The target is a type II toxin-antitoxin system RelE/ParE family toxin from Varibaculum.

Target sequence: MGSYLIKYSDEALQDLKNIFEYIAIQLREPVIAAAQVNRIRECIRSLEQFPARNKVVAWEPWHSLEMRQIPVDNFIAFYTIDNDTSAVNVVRVFYGKRDVQSYVRQSS

Starting nanobody, numbered sequentially along the chain: QVQLVESGGGLVQAGGSLRLSCAASGRTISEYDVGWFRQAPGKEREFVAAIDWIYGSTYYADSVKGRFTISRDNAKNTVYLQMNSLKPEDTAVYYCAASDLVGGYYDAEKYDYWGQGTQVTVSS

Computed backbone of the complex, before any changes:
Amino acid sequence: MGSYLIKYSDEALQDLKNIFEYIAIQLREPVIAAAQVNRIRECIRSLEQFPARNKVVAWEPWHSLEMRQIPVDNFIAFYTIDNDTSAVNVVRVFYGKRDVQSYVRQSS
Amino acid sequence: QVQLVESGGGLVQAGGSLRLSCAASGRTISEYDVGWFRQAPGKEREFVAAIDWIYGSTYYADSVKGRFTISRDNAKNTVYLQMNSLKPEDTAVYYCAASDLVGGYYDAEKYDYWGQGTQVTVSS
Repeated sequence: MGSYLIKYSDEALQDLKNIFEYIAIQLREPVIAAAQVNRIRECIRSLEQFPARNKVVAWEPWHSLEMRQIPVDNFIAFYTIDNDTSAVNVVRVFYGKRDVQSYVRQSS
Repeated sequence: QVQLVESGGGLVQAGGSLRLSCAASGRTISEYDVGWFRQAPGKEREFVAAIDWIYGSTYYADSVKGRFTISRDNAKNTVYLQMNSLKPEDTAVYYCAASDLVGGYYDAEKYDYWGQGTQVTVSS
């Protein structure tokens, strides 16, 4: 079966660490923090198969970069597909209520 | 997904030292919790040490605390187990294992990826 290799950017790993820290330390819920991060990682692992099932985002600059999204509870993981290497590159993981489009554009 | 290869085992006299290596391929080792487990003949597999992916925090079984040190070299994509002051009861096959999940670092069922093991024999 044509499986894709899941790769995480440093930023995506830091996003997951920040999510864990917020829930575990600020909300004082370490068991919930682990469960949340684990569910995000499990959902991302599912992209090993059929990663193109999720649409490319509709807004720039990520539309032109073919950035895709997959929701996990109140979070969204953003990724690209590299068909030449059969890899899924996980770029960021954000809280889903965040205005991601504005956030991404402010760094330009 | 990740492939793990242990090395560094061998025969050593009590009081001696060995360093085991767990080289990862196909994936970046810092994305995973990595654990060392060991199994002596006729015994159940037991937890030895782990390093987590979130903070790089280290964890040890009581029987090895102060004698063993786990570390990670991201440039070499390798996790090490430095074993000092070895005792005959440390004789076992040592396995490295990896998981992308948080928590449960001492539980063998957490780990989805396992090396084939390397023999450590400590003579008295």

Every structure and outcome here comes from a prediction model's assessment of the interface, not from measurement.

## Trial 1: Position 54

Changing the binder's isoleucine 54 to phenylalanine, in CDR2, brings a large predicted loss. Ile54 rests against the target's Phe20, whereas the variant cannot be placed on the target with confidence. A rigid ring may be too bulky here, and the starting design remains the baseline.

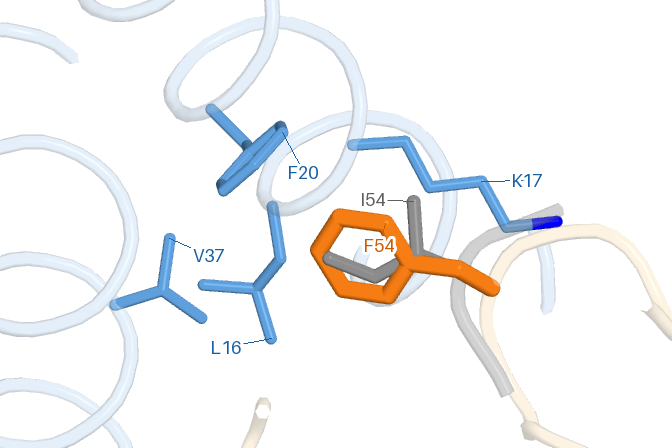
Isoleucine 54 (gray) to phenylalanine (orange), with the target's Leu16, Lys17, Phe20 and Val37 in blue. Each close-up shows one of several predicted models, with close polar atoms joined by dashes; the text follows the consensus of the predictions, so the two can differ.

## Trial 2: Position 26

In CDR1, glycine 26 to lysine leaves the ranking about where it was. Both residues only graze the target's Leu5, so the long, charged side chain seems to find nothing useful to do. The substitution is dropped.

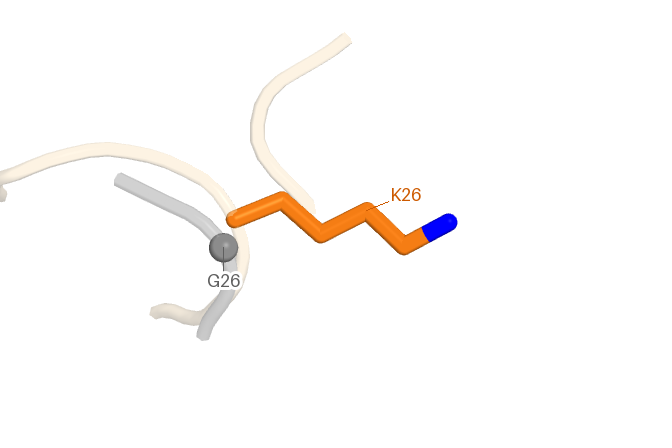
Glycine 26 to lysine, with no target residue close enough to show.

## Trial 3: Position 31

Glutamate 31 to phenylalanine, also in CDR1, ranks far lower. Glu31 lies against the target's Tyr8 and Leu13, hydrogen bonds to the Tyr8 backbone, and uses its own backbone to bond to the target's Arg41. The variant yields no reliable complex, perhaps partly because a phenyl ring cannot replace the carboxylate's hydrogen bond.

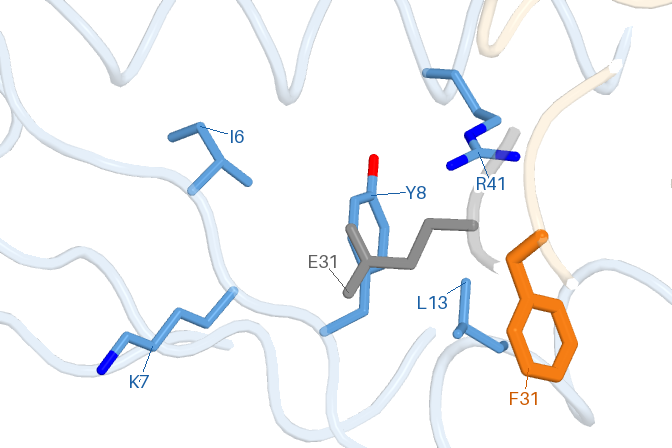
Glutamate 31 to phenylalanine, near the target's Tyr8, Leu13 and Arg41.

## Trial 4: Position 101

Leucine 101 to asparagine, in CDR3, is predicted to diminish binding. Leucine touches both Asn38 and Glu42 on a target helix, while asparagine reaches only Asn38. A smaller, more polar side chain may cover this surface less well.

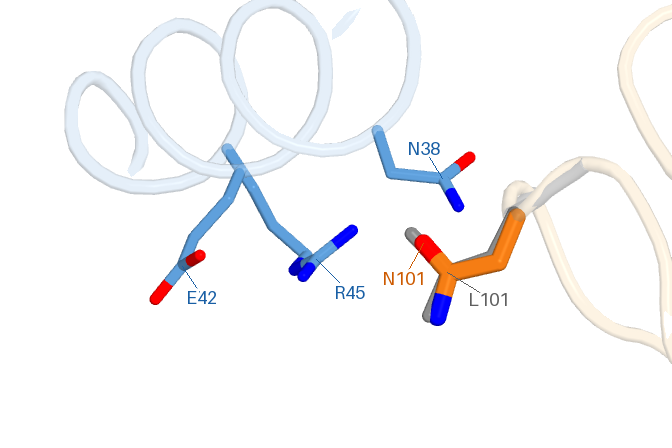
Leucine 101 to asparagine, beside the target's Asn38, Glu42 and Arg45.

## Trial 5: Positions 30 and 56

Serine 30 to glutamate in CDR1 and glycine 56 to aspartate in CDR2 together give a predicted gain. Ser30 has no stable partner, but Glu30 reaches the target's Leu13, probably with the nonpolar stem of its longer side chain. Position 56 makes no lasting contact either way. The new packing is a plausible cause, though the trial cannot separate the substitutions. Both enter the baseline.

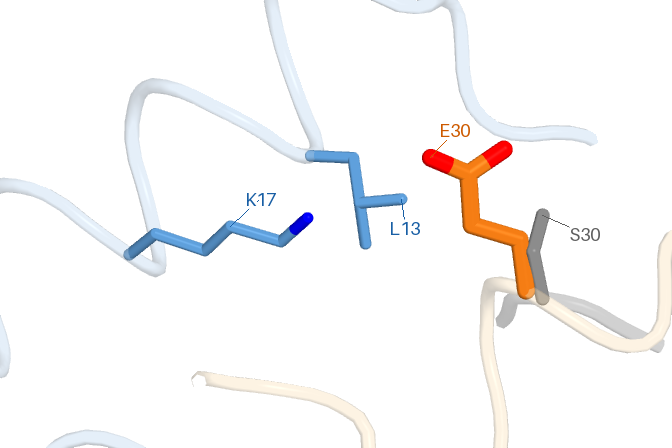
Serine 30 to glutamate, near the target's Leu13 and Lys17.

## Trial 6: Positions 53 and 102

Pairing tryptophan 53 to histidine in CDR2 with valine 102 to isoleucine in CDR3 ranks far below the new baseline. Trp53 spreads across the target's Leu13, Leu16, Lys17, Val37 and Arg41. Val102 nestles against the target's Phe20, Ala34 and Val37, with a backbone hydrogen bond to Asn38. The variant has no dependable placement, so shrinking the ring, crowding the valine's site or both could be responsible.

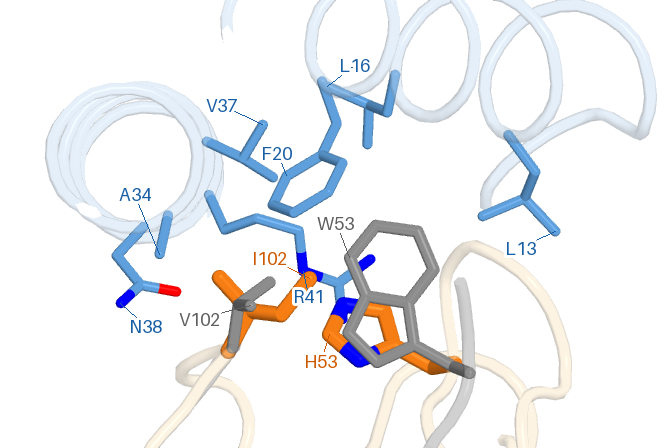
Tryptophan 53 to histidine and valine 102 to isoleucine, among the target's Leu13, Leu16, Phe20 and Val37.

## Trial 7: Positions 53 and 55

Tryptophan 53 to valine with tyrosine 55 to phenylalanine is predicted to diminish binding sharply. The model cannot settle on a complex. Phenylalanine retains the ring that Tyr55 lays against the target's Phe20, whereas valine gives up most of tryptophan's broad surface. Position 53 is thus the likelier culprit, although neither substitution is tested alone.

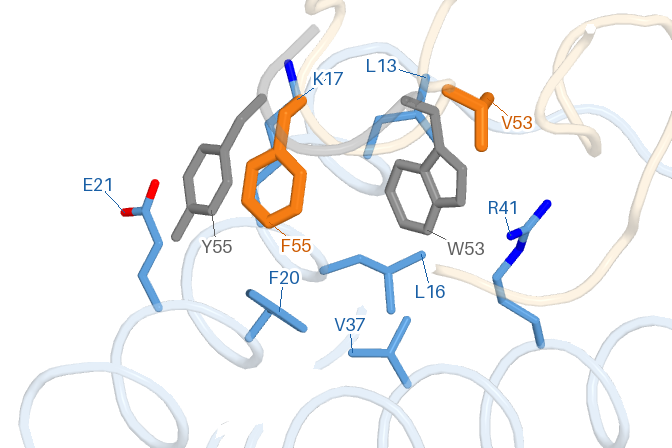
Tryptophan 53 to valine and tyrosine 55 to phenylalanine, with the target's Leu16, Phe20, Glu21 and Val37.

## Trial 8: Positions 54 and 101

Isoleucine 54 to glutamate plus leucine 101 to tyrosine produces a large predicted loss. The first puts a charge where the binder meets the target's Phe20, and the second puts a big ring where it meets Asn38 and Glu42. Either could be unwelcome, and the modelled arrangement is too uncertain to say which.

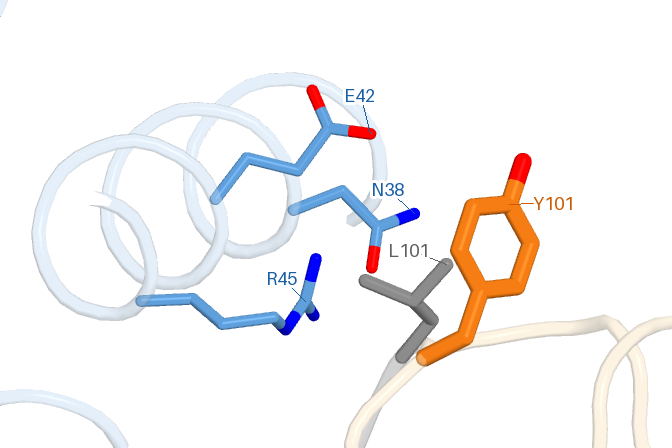
Leucine 101 to tyrosine, beside the target's Asn38, Glu42 and Arg45.

## Trial 9: Position 54

Trimming isoleucine 54 to valine ranks lower. Valine still touches the target's Phe20, but the binder's Val102 loses its contact with the target's Val37. A single carbon apparently matters here, perhaps by influencing how the neighboring loops sit on the hydrophobic patch.

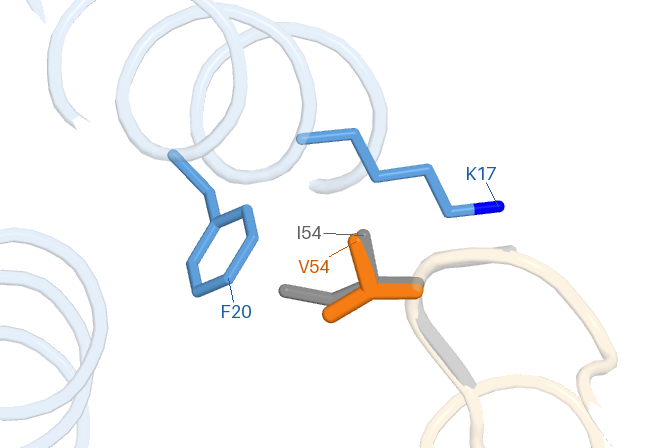
Isoleucine 54 to valine, next to the target's Lys17 and Phe20.

## Trial 10: Positions 54 and 55

With isoleucine 54 to threonine and tyrosine 55 to glutamate, the design ranks far lower. Both positions still touch the target's Phe20, so the contacts alone do not explain the drop. Polar and charged groups are probably poorer company for that ring than the original aliphatic and aromatic pair.

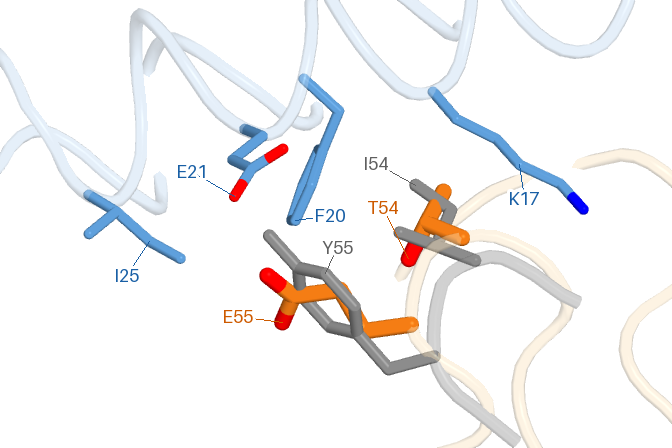
Isoleucine 54 to threonine and tyrosine 55 to glutamate, with the target's Lys17, Phe20, Glu21 and Ile25.

## Trial 11: Position 100

Aspartate 100 to glutamine, in CDR3, leaves predicted binding essentially unchanged. Glutamine gives up the salt bridge to the target's Arg45 but preserves the packing and backbone hydrogen bond with Arg41. The salt bridge therefore looks dispensable, although Asp100 stays in the baseline.

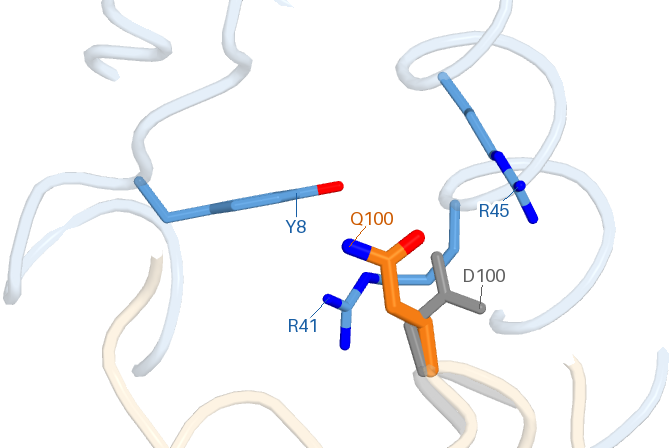
Aspartate 100 to glutamine, near the target's Tyr8, Arg41 and Arg45.

## Trial 12: Position 26

Glycine 26 to valine is predicted to boost binding. Where glycine merely brushes Leu5 on a target strand, valine settles against it. A compact, branched hydrophobic group seems to suit that leucine in a way flexible lysine does not. Val26 is carried forward.

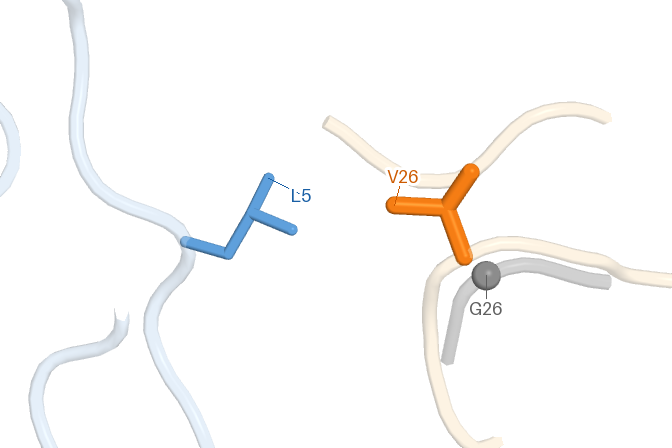
Glycine 26 to valine, beside the target's Leu5.

## Trial 13: Positions 27 and 101

Arginine 27 to valine in CDR1, combined with leucine 101 to histidine, ranks about level with the baseline. Arg27 touches the target's Leu5 and Ile6 and hydrogen bonds to the Ile6 backbone, while valine scarcely reaches Leu5. The binder's Gln1 also loses its contacts along that stretch. His101 leaves the target's Glu42 but stays against Asn38 and adds a hydrogen bond to it. These effects may cancel, or each may be small. Neither substitution is kept.

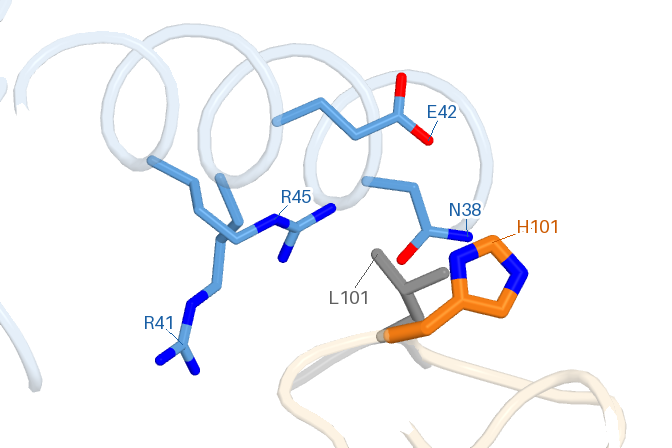
Leucine 101 to histidine, with the target's Asn38, Arg41, Glu42 and Arg45.

## Trial 14: Position 31

Shortening glutamate 31 to aspartate gives a predicted loss. Aspartate keeps the contact with the target's Leu13 and the backbone bond to Arg41, and even adds a salt bridge to that arginine. However, it neither touches nor hydrogen bonds to the target's Tyr8. Reaching that strand seems to matter more than charge alone.

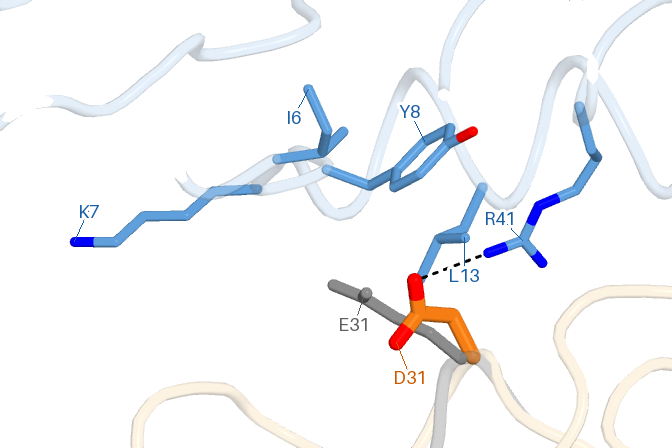
Glutamate 31 to aspartate, near the target's Tyr8, Leu13 and Arg41.

## Trial 15: Position 102

Valine 102 to aspartate ranks far lower. The backbone hydrogen bond to the target's Asn38 survives, but packing against Phe20, Ala34 and Val37 disappears, and the binder's Trp53 loses touch with the target's Leu13. A carboxylate is costly to remove from water, and this nonpolar site probably offers little in return.

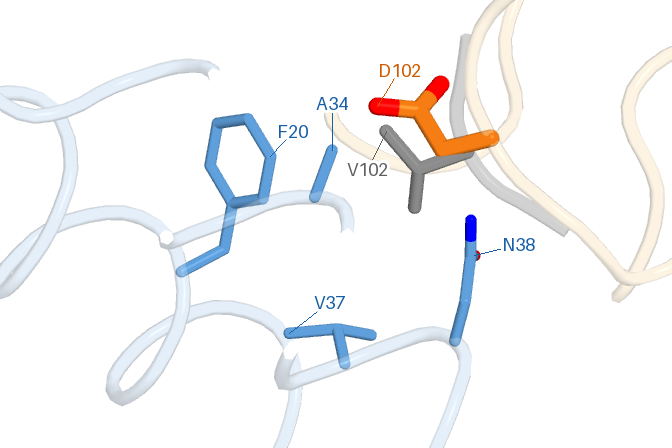
Valine 102 to aspartate, facing the target's Phe20, Ala34, Val37 and Asn38.

## Trial 16: Position 100

Aspartate 100 to tryptophan is predicted to diminish binding. Tryptophan keeps the interactions with the target's Arg41, trades the Arg45 salt bridge for packing, and reaches Ile6. Elsewhere, the binder's Trp53 and Val102 lose contact with the target's Leu13 and Val37, respectively. Since glutamine manages without the salt bridge, the likelier problem is bulk unsettling the hydrophobic center.

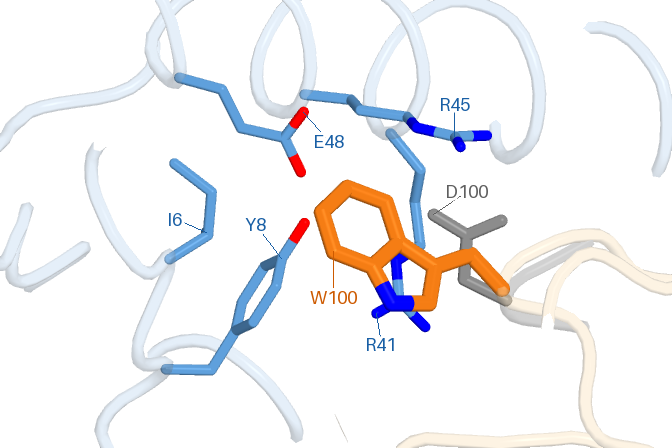
Aspartate 100 to tryptophan, among the target's Ile6, Tyr8, Arg41 and Arg45.

## Trial 17: Position 29

Isoleucine 29 to leucine, in CDR1, ranks higher. Neither residue makes a lasting contact with the target, and the binder's Gln1 actually loses its interactions with the target's Tyr4, Leu5 and Ile6. The contacts do not explain this predicted gain, though an effect on loop shape is possible. Leu29 joins the baseline.

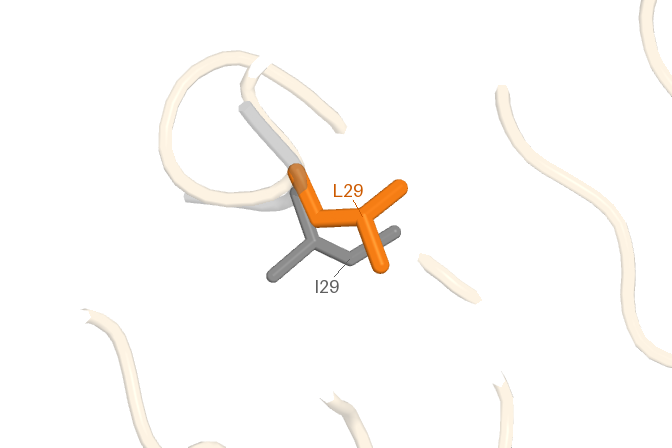
Isoleucine 29 to leucine, with no target residue near enough to draw.

## Trial 18: Positions 26 and 31

Valine 26 to isoleucine together with glutamate 31 to valine brings a large predicted loss. Ile26 still lies against the target's Leu5. Val31 preserves the packing with the target's Tyr8 and Leu13 and the backbone bond to Arg41, but loses the hydrogen bond to the Tyr8 backbone. That echoes the aspartate result, although a contribution from Ile26 cannot be excluded. The baseline stands.

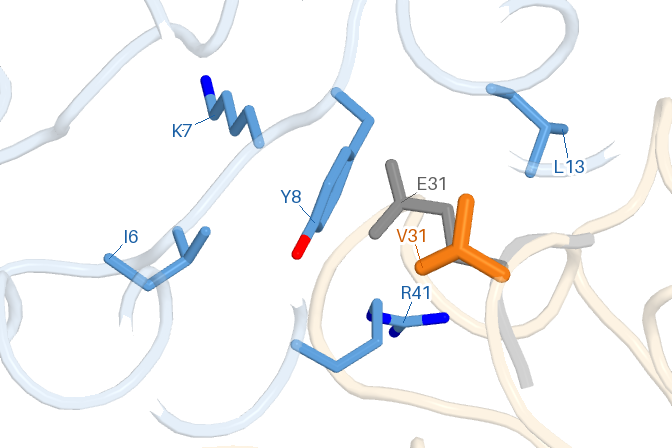
Glutamate 31 to valine, near the target's Tyr8, Leu13 and Arg41.

## The final design

The best design comes from trial 17 and ranks far higher than the start. It carries glycine 26 to valine, isoleucine 29 to leucine, serine 30 to glutamate and glycine 56 to aspartate, and its interface is predicted with confidence.

Final sequence: QVQLVESGGGLVQAGGSLRLSCAASVRTLEEYDVGWFRQAPGKEREFVAAIDWIYDSTYYADSVKGRFTISRDNAKNTVYLQMNSLKPEDTAVYYCAASDLVGGYYDAEKYDYWGQGTQVTVSS

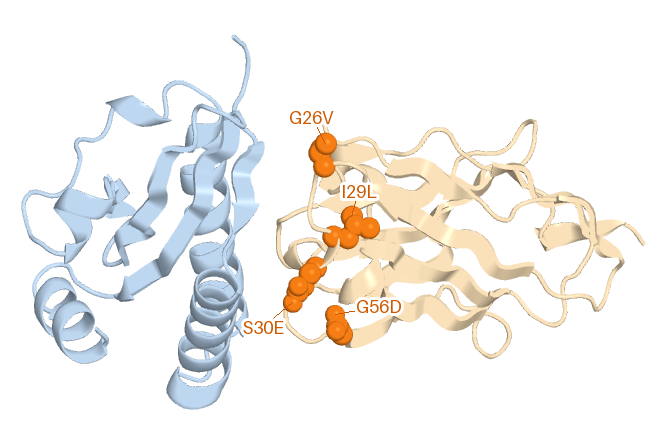
The final complex, with the target in pale blue, the binder in pale orange and the substituted side chains as orange spheres.

## What this target wants

The predictions favor a closely fitted hydrophobic center against the target's helices. The binder supplies broad, aromatic Trp53 over the target's Leu13, Leu16 and Val37, Ile54 and Tyr55 against its Phe20, and small, nonpolar Val102 among its Phe20, Ala34 and Val37. At binder position 31, they favor glutamate, long enough to hydrogen bond to the target's Tyr8 backbone.

The edges offer more freedom. Compact, hydrophobic Val26 suits the target's Leu5, while Leu29 and the Glu30 and Asp56 pair are favored for less certain reasons. Binder position 100 accepts aspartate or glutamine beside the target's Arg41. Position 101 prefers leucine to asparagine, with histidine tolerated at least alongside Val27.

In the binder, the predictions argue against charge at 102, a larger or smaller residue at 54, a polar pair at 54 and 55, a shorter or nonpolar side chain at 31, a bulky ring at 100 and, probably, shrinking Trp53.